Edits to a nanobody designed against a DUF5666 domain-containing protein

The target is a DUF5666 domain-containing protein from candidate-phyla bacteria, possibly a single domain of it. The binding site comprises several β-strands and neighbouring loops.

Target sequence: MTNTDKWEKVEMAPTWDFEESSEMIGTFIITEDKVGPNESKMHTFDVEGSIFGVWGNTVLDDRLKQVQPGDKAKIVYVGLEKSEKSGREYKNFEVYRSKKIGKSDES

Starting nanobody (VHH) sequence: QVQLQESGGGLVQPGGSLRLSCAASGFTSSLYIFGWFRQAPGKEREFVAASVTISGSTNYADSVKGRFTISTDNAKNTVYLQMNSLNSGDTAVYYCAARRLLWGRLSDENGYDYWGQGTQVTVSS

Backbone model:
Amino acid sequence: MTNTDKWEKVEMAPTWDFEESSEMIGTFIITEDKVGPNESKMHTFDVEGSIFGVWGNTVLDDRLKQVQPGDKAKIVYVGLEKSEKSGREYKNFEVYRSKKIGKSDES
Amino acid sequence: QVQLQESGGGLVQPGGSLRLSCAASGFTSSLYIFGWFRQAPGKEREFVAASVTISGSTNYADSVKGRFTISTDNAKNTVYLQMNSLNSGDTAVYYCAARRLLWGRLSDENGYDYWGQGTQVTVSS
Repeated sequence: MTNTDKWEKVEMAPTWDFEESSEMIGTFIITEDKVGPNESKMHTFDVEGSIFGVWGNTVLDDRLKQVQPGDKAKIVYVGLEKSEKSGREYKNFEVYRSKKIGKSDES
Repeated sequence: QVQLQESGGGLVQPGGSLRLSCAASGFTSSLYIFGWFRQAPGKEREFVAASVTISGSTNYADSVKGRFTISTDNAKNTVYLQMNSLNSGDTAVYYCAARRLLWGRLSDENGYDYWGQGTQVTVSS
């Protein structure tokens, strides 16, 4: 049986499951602000031809400031940590950007 | 309102090159992804290439990687497909398509909401 239909539930865009895979490598597309109770950002990536979202938090949003649309980036979930100021748990991440060597190619 | 119109198809010899154009109009957002698909006679329509407009990132089917290049000219609202090293397997009707920036596989034609009428490319010796 071959079912090649794409089925999409009418809801929010799927996000990368860092519990299933702690490392995501993809090309950064855009950050969108979410108007919701939490005002969280959504960072959207192209992962080998599939579009995934990554929910932001204070740490991840800050680290992604150095990543421009079109950059290849790696996001690694390193674990839950506790804020010394608020006592709340937050997800901590490391972000790496693919370094280009030399000058850019012609446009 | 939203319209896509392909042009630039034709007859070309094996090893030759051809550049397809897709004029896009009626789009009010930069959050669209543009793609090229093709359909040979008797075959299902297949993915060729996609370009995410806002980031400039591109994706290609394995069968065209290294030979075809998708690009955009934002000033002219035009999407291009440069096709080099053409062979008979590239003979098809080529369609320009557009989708919103939503989750999913860029190669899935069901994700594309807007389609052009198609332009014929024929590669024959």

All structures are computer models, and effects on binding are predicted from them rather than measured. Residues are numbered sequentially along each chain, not by an antibody scheme.

In the starting binder's CDR2, Val52, Ile54, Ser55 and Ser57 lie against a target patch of Thr27, Ile29, Ile30 and Pro69, while Asn59 hydrogen-bonds to target Asp46 and Gly49. In CDR3, Leu101 meets target Ile29, Trp103 covers target Ala13 and Pro14, and Gly104 and Leu106 form main-chain hydrogen bonds with target Ile51 and Gly49, respectively. Each design is built on and compared with the best so far, called the template.

(1) When introduced into the starting binder, Leu101→Glu/Leu106→Phe/Asp108→Asn is predicted to impair binding, and the template stands. Binder Leu101 originally contacts target Ile29, Leu106 contacts target Gly49 and Ile51, and Asp108 has no consistent partner. The variant cannot be placed reliably. A carboxylate beside nonpolar Ile29 is a plausible liability, but no edit is isolated.

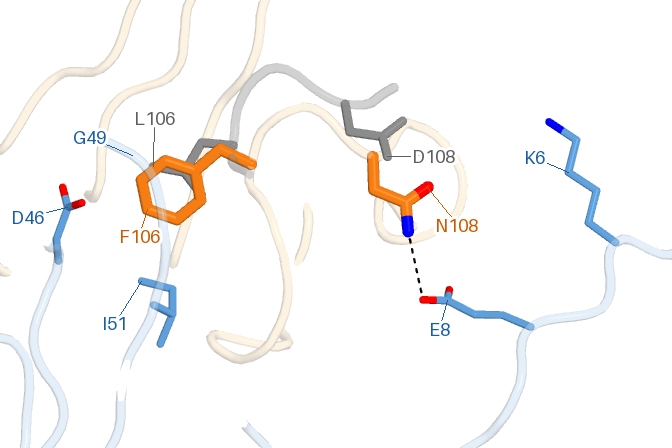
Leu106→Phe/Asp108→Asn near target Glu8, Gly49 and Ile51, with old side chains gray, new ones orange and target residues blue. In every panel, a dashed line is a polar contact in that particular model; a bond that most other predictions lack is treated as absent in the text.

(2) The Ser55→Ala design is classified as affinity-enhancing in the prediction and becomes the template. Serine touches target Ile29 and Pro69, whereas alanine keeps only Ile29. Since no contact is added, the gain may come from removing a hydroxyl from nonpolar surroundings.

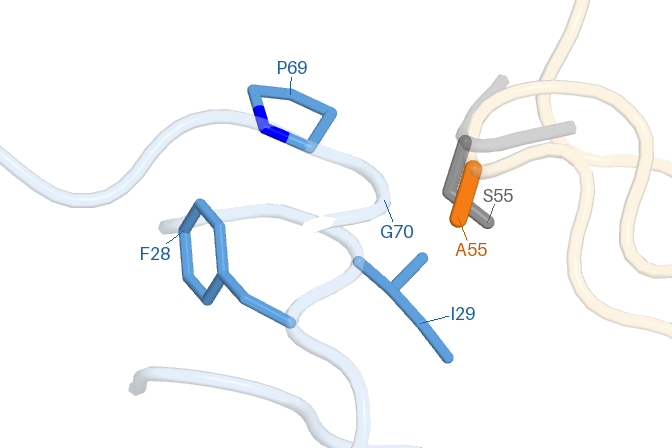
Ser55→Ala beside target Ile29 and Pro69.

(3) Where Trp103→Arg/Leu106→Tyr is made, predicted affinity climbs, and both edits are carried forward. Binder Arg103 retains target Ala13 and Pro14 and also reaches Ile51 and Phe52. Binder Tyr106 keeps the leucine's contacts, adds packing against target Asp46 and Ser50, and hydrogen-bonds to Asp46. Elsewhere, binder Ile33 meets target Ile51 and binder Ser57 meets Asp46, while Asn59 loses both hydrogen bonds. Arginine's flexible reach and tyrosine's hydroxyl-bearing ring may each contribute.

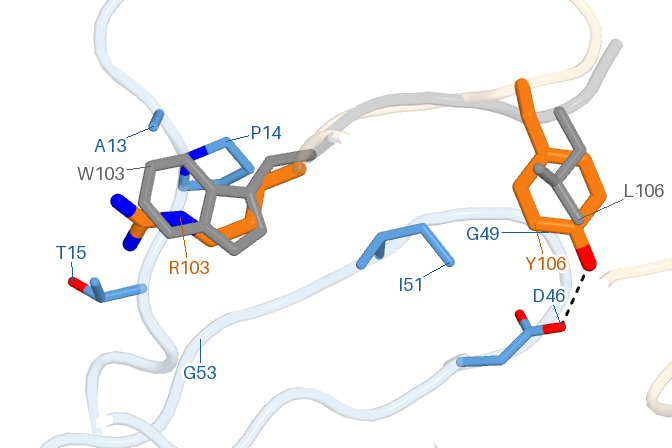
Trp103→Arg/Leu106→Tyr with target Ala13, Pro14, Asp46, Gly49 and Ile51.

(4) Judged against the template, Ala55→His/Gly104→Asp/Arg105→Asn confers greatly diminished predicted binding and is dropped. In the template, Ala55 rests on target Ile29, Gly104 pairs with the Ile51 backbone, and Arg105 grazes target Gly49 and Ser50. No dependable arrangement emerges for the variant, so the cause is unresolved.

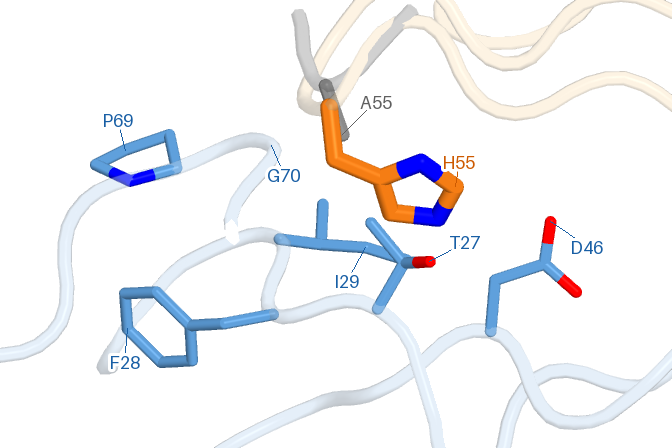
Ala55→His, superimposed on the template's pose, near target Ile29, Pro69 and Gly70.

(5) The binder is modified through Arg105→Lys/Tyr106→Lys, and its computed affinity falls sharply, leaving the template unchanged. Lys105 is as peripheral as the arginine. Lys106 keeps the contacts with target Gly49 and Ile51 and forms a salt bridge with Asp46, but packing against Asp46 and Ser50 disappears and the binder shifts. A charge pair may be a poor substitute for the aromatic ring, although the edit at 105 could also be responsible.

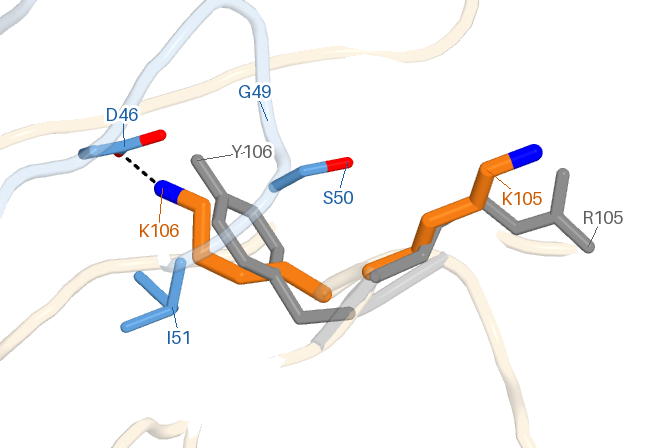
Arg105→Lys/Tyr106→Lys with target Asp46, Gly49, Ser50 and Ile51.

(6) Arg105→Ile within CDR3 strongly disfavors binding in the model and is not kept. The arginine only brushes target Gly49 and Ser50, yet the isoleucine variant has no well-defined placement. The contacts do not explain this. One possibility is that a β-branched residue disturbs the main-chain pairing on either side.

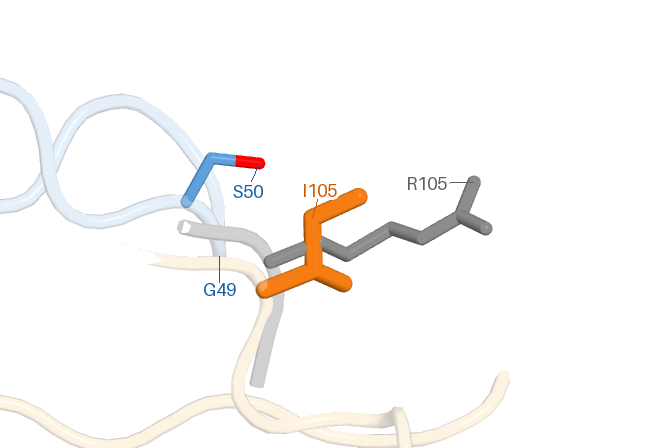
Arg105→Ile near target Gly49 and Ser50.

(7) When introduced into the template, Ile33→Thr/Gly104→Gln is predicted to impair binding severely, and neither edit is retained. Both original residues engage target Ile51, Ile33 by packing and Gly104 through its backbone. The new complex is too uncertain to show which edit matters.

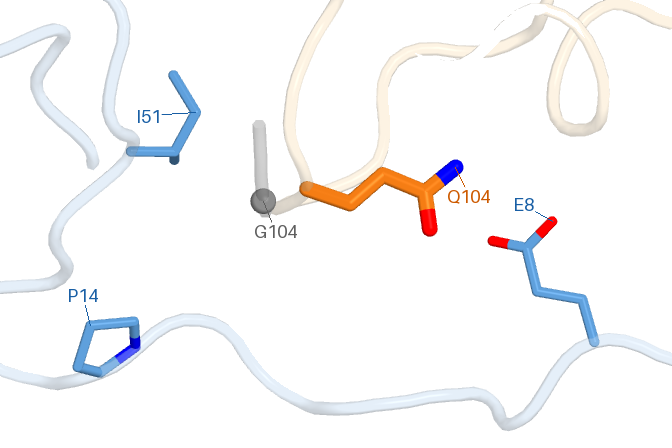
Gly104→Gln with target Glu8, Pro14 and Ile51.

(8) The Ser57→Asn design is classified as affinity-neutral in the prediction, so serine stays. Both side chains touch target Thr27 and hydrogen-bond to Asp46. Packing against Asp46 is lost, as is the contact between binder Tyr106 and target Ser50. A compact, neutral hydrogen-bond donor appears sufficient here.

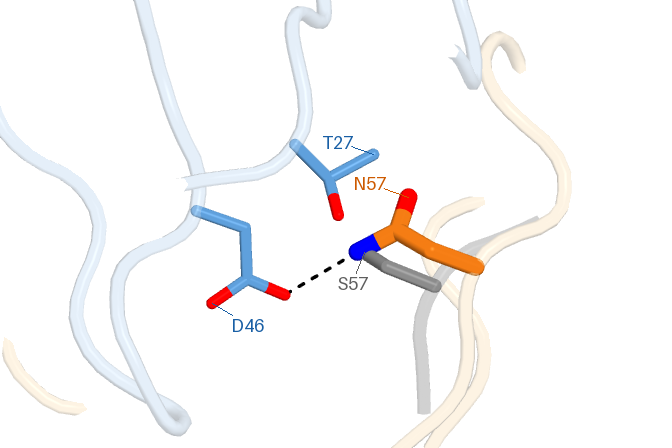
Ser57→Asn beside target Thr27 and Asp46.

(9) Where Ser57→Glu is made, expected affinity drops steeply, and the edit is discarded. The variant yields no trustworthy binding geometry. Glutamate replaces a hydrogen-bond donor to target Asp46 with a negative charge, so repulsion is a likely cause.

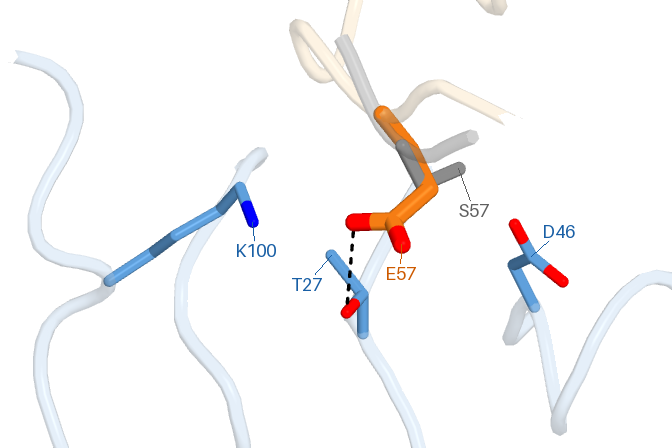
Ser57→Glu with target Thr27, Asp46 and Lys100.

(10) Judged against the template, Gly104→Gln alone confers much weaker predicted binding and is set aside. The main-chain bond to target Ile51 cannot be assessed because the binder's position is uncertain. This edit is thus enough to produce a loss like that of design 7, perhaps because close backbone pairing leaves little room for a side chain.

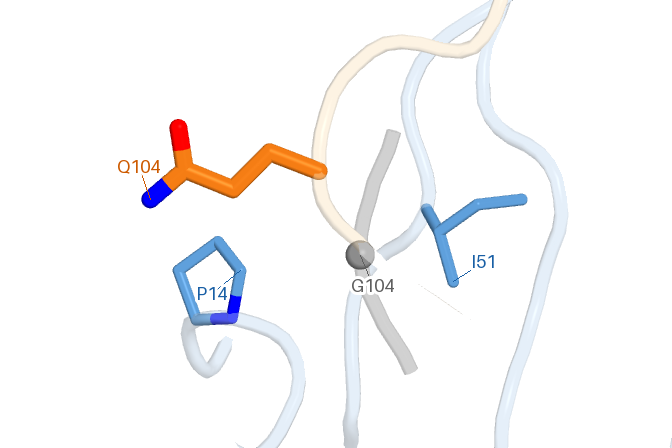
Gly104→Gln near target Pro14 and Ile51.

(11) The binder is modified through Gly104→Val, and its modelled affinity falls far below the template's, so glycine remains. Again, no reliable complex forms in the model. Similar results with polar and nonpolar replacements suggest that glycine's small size or backbone freedom is what suits the approach to target Ile51.

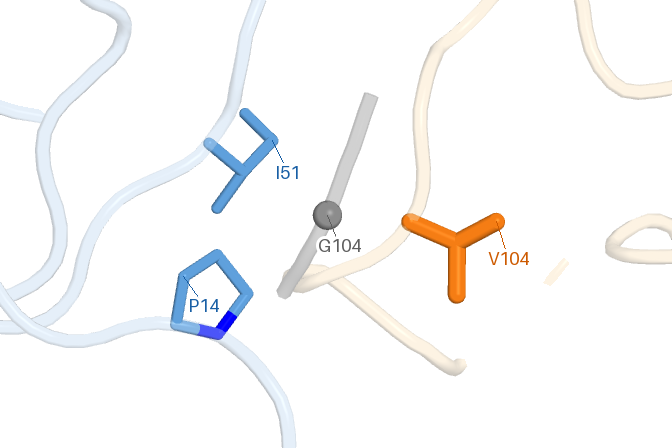
Gly104→Val near target Pro14 and Ile51.

(12) Ala55→Tyr/Ser57→Thr within CDR2 is predicted to disfavor binding strongly and is not adopted. Binder Tyr55 hydrogen-bonds to the target Ile29 backbone and spreads over Ile29, Pro69 and Gly70. However, Thr57 loses the bond to target Asp46 and scarcely reaches it or Thr27, and binder Val52 leaves Ile29. The bulky ring may lift its neighbours away, or threonine's methyl group may fit poorly.

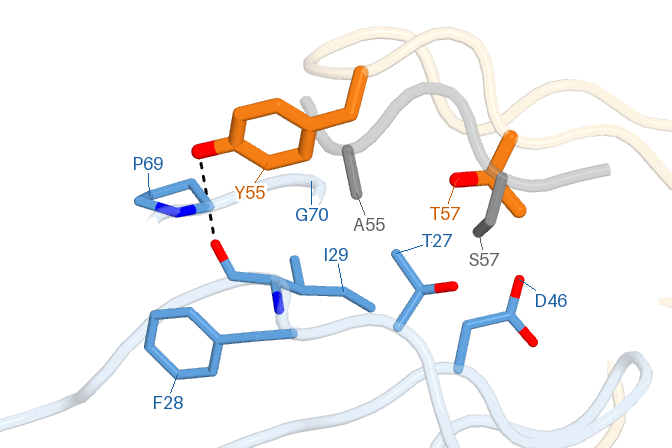
Ala55→Tyr/Ser57→Thr with target Thr27, Ile29, Asp46, Pro69 and Gly70.

(13) When introduced into the template, Ser57→Gln/Leu102→Ser impairs computed binding, and both edits are dropped. Gln57 touches and hydrogen-bonds to target Thr27 but gives up Asp46, while position 102 remains marginal to target Ile51. Binder Ile33, Asn59 and Tyr106 lose packing against target Ile51, Gly49 and Ser50, respectively. Glutamine may be too long to engage Asp46, although its effect is not isolated.

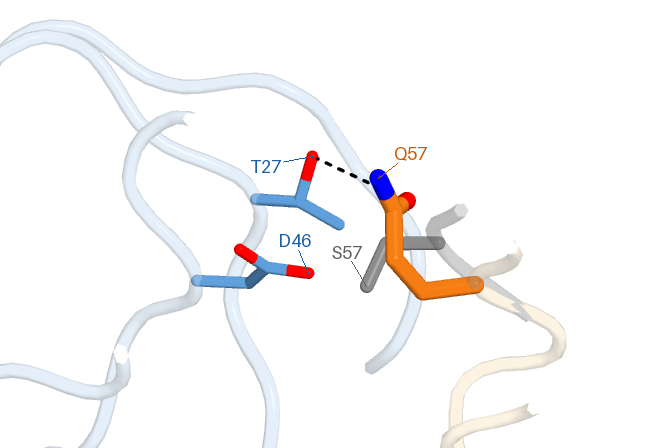
Ser57→Gln beside target Thr27 and Asp46.

(14) The Arg103→Leu design is predicted to be affinity-neutral, and the template keeps arginine. Leucine loses target Ala13 but still lies against Pro14, Ile51 and Phe52. This suggests that aliphatic packing matters more here than positive charge.

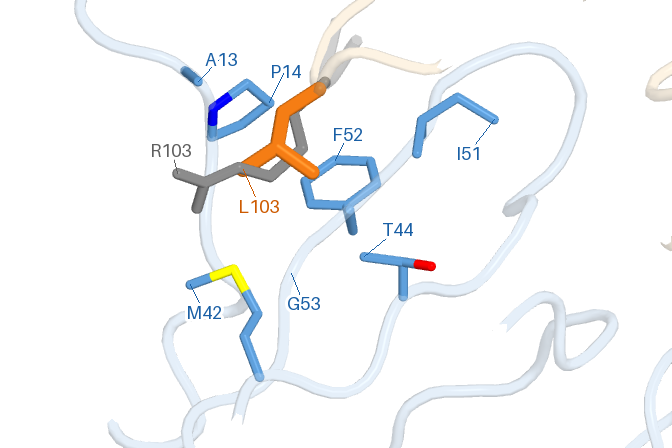
Arg103→Leu with target Ala13, Pro14, Ile51 and Phe52.

(15) Where Gly104→Asp/Tyr106→Met is made, predicted affinity declines greatly, and the template stands. Both main-chain bonds survive, and Met106 contacts target Gly49 and Ile51 but loses Asp46 and Ser50. Binder Asn59 regains its original hydrogen bonds and Ile54 reaches target Ile29, without offsetting the loss. Replacing the glycine is a likely cost, given designs 10 and 11, and removing the tyrosine may add to it.

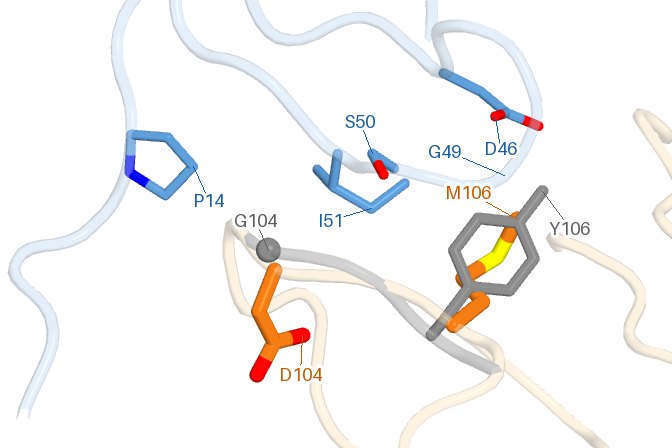
Gly104→Asp/Tyr106→Met with target Pro14, Asp46, Gly49 and Ile51.

(16) Judged against the template, Val52→Ile/Arg99→Gln/Leu102→Arg confers improved predicted binding, and this design becomes the template. Binder Ile52 keeps target Ile29 and extends to Asp46 and Ile51. Position 99 still has no regular partner, and position 102 still only skims Ile51. Binder Arg103 gains a hydrogen bond to target Thr15, while Ile33 and Leu101 lose target Ile51 and Tyr106 loses target Ser50. Isoleucine's extra carbon plausibly fills space between the target's isoleucines, but the three edits cannot be separated.

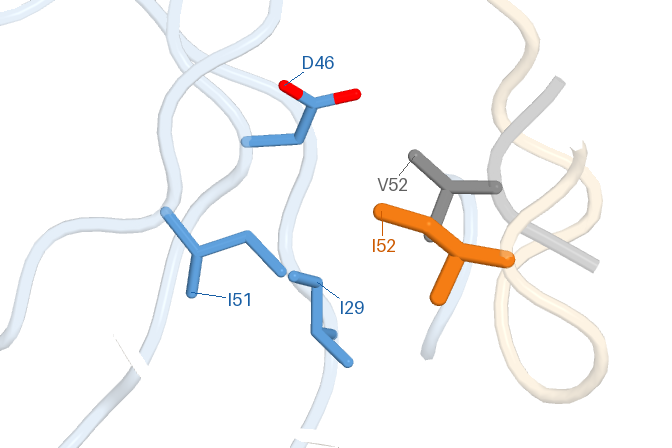
Val52→Ile with target Ile29, Asp46 and Ile51.

(17) The binder is modified through Leu31→Arg/Ser57→Asn, and its expected affinity holds steady, so neither edit is carried forward. Binder Arg31 rests against target Ile30, which leucine hardly reaches. Asn57 preserves the hydrogen bond to target Asp46 while its packing moves from Asp46 to Thr27. The result agrees with design 8, and the added Ile30 contact brings no evident benefit.

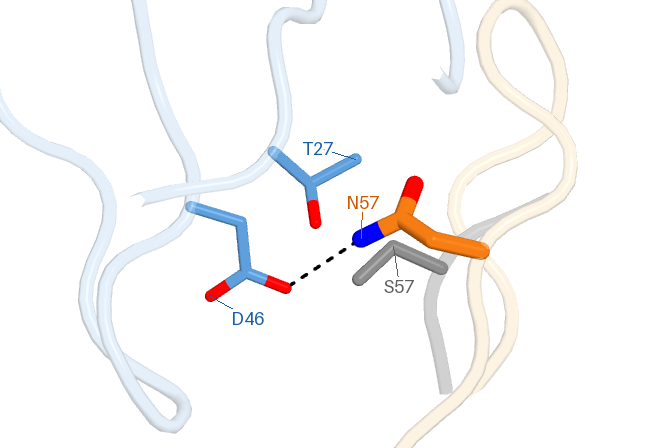
Ser57→Asn near target Thr27 and Asp46.

The best design overall is design 16, which carries Val52→Ile/Ser55→Ala/Arg99→Gln/Leu102→Arg/Trp103→Arg/Leu106→Tyr. It is predicted to bind far better than the starting nanobody, and its interface is modelled with confidence.

Final sequence: QVQLQESGGGLVQPGGSLRLSCAASGFTSSLYIFGWFRQAPGKEREFVAASITIAGSTNYADSVKGRFTISTDNAKNTVYLQMNSLNSGDTAVYYCAAQRLRRGRYSDENGYDYWGQGTQVTVSS

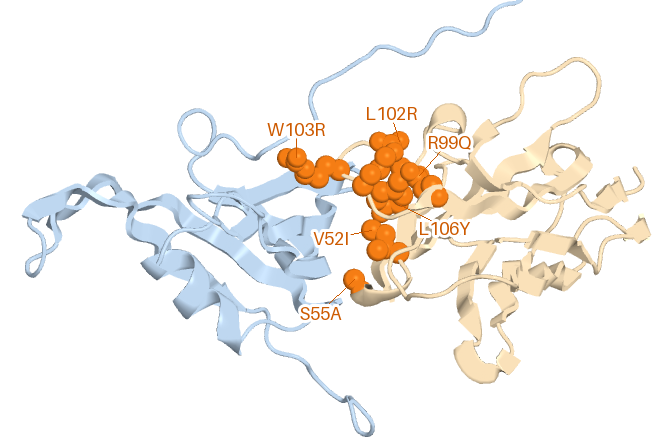
The final complex, with the target pale blue, the binder pale orange and side chains that differ from the start as orange spheres.

The predictions favor a binder whose CDR3 backbone pairs with target Gly49 and Ile51, with glycine at 104 and arginine retained at 105 despite its slight contact. At 106 they favor tyrosine, which packs against these residues and hydrogen-bonds to target Asp46, although it is never tested alone. Position 103 suits a side chain with enough aliphatic surface to cover target Pro14, Ile51 and Phe52, whether arginine or leucine. Around target Ile29 and Ile30, the favored binder surface is nonpolar, formed by Ile52, Ile54, a small Ala55 and Leu101. Position 57 calls for a short, neutral donor to target Asp46, either serine or asparagine.

The clearest things to avoid, according to the predictions, are a side chain at 104, isoleucine at 105 and glutamate at 57. Bulky residues at 55, threonine or glutamine at 57, glutamate at 101, and lysine or methionine at 106 are also suspect, though only on the evidence of combined edits.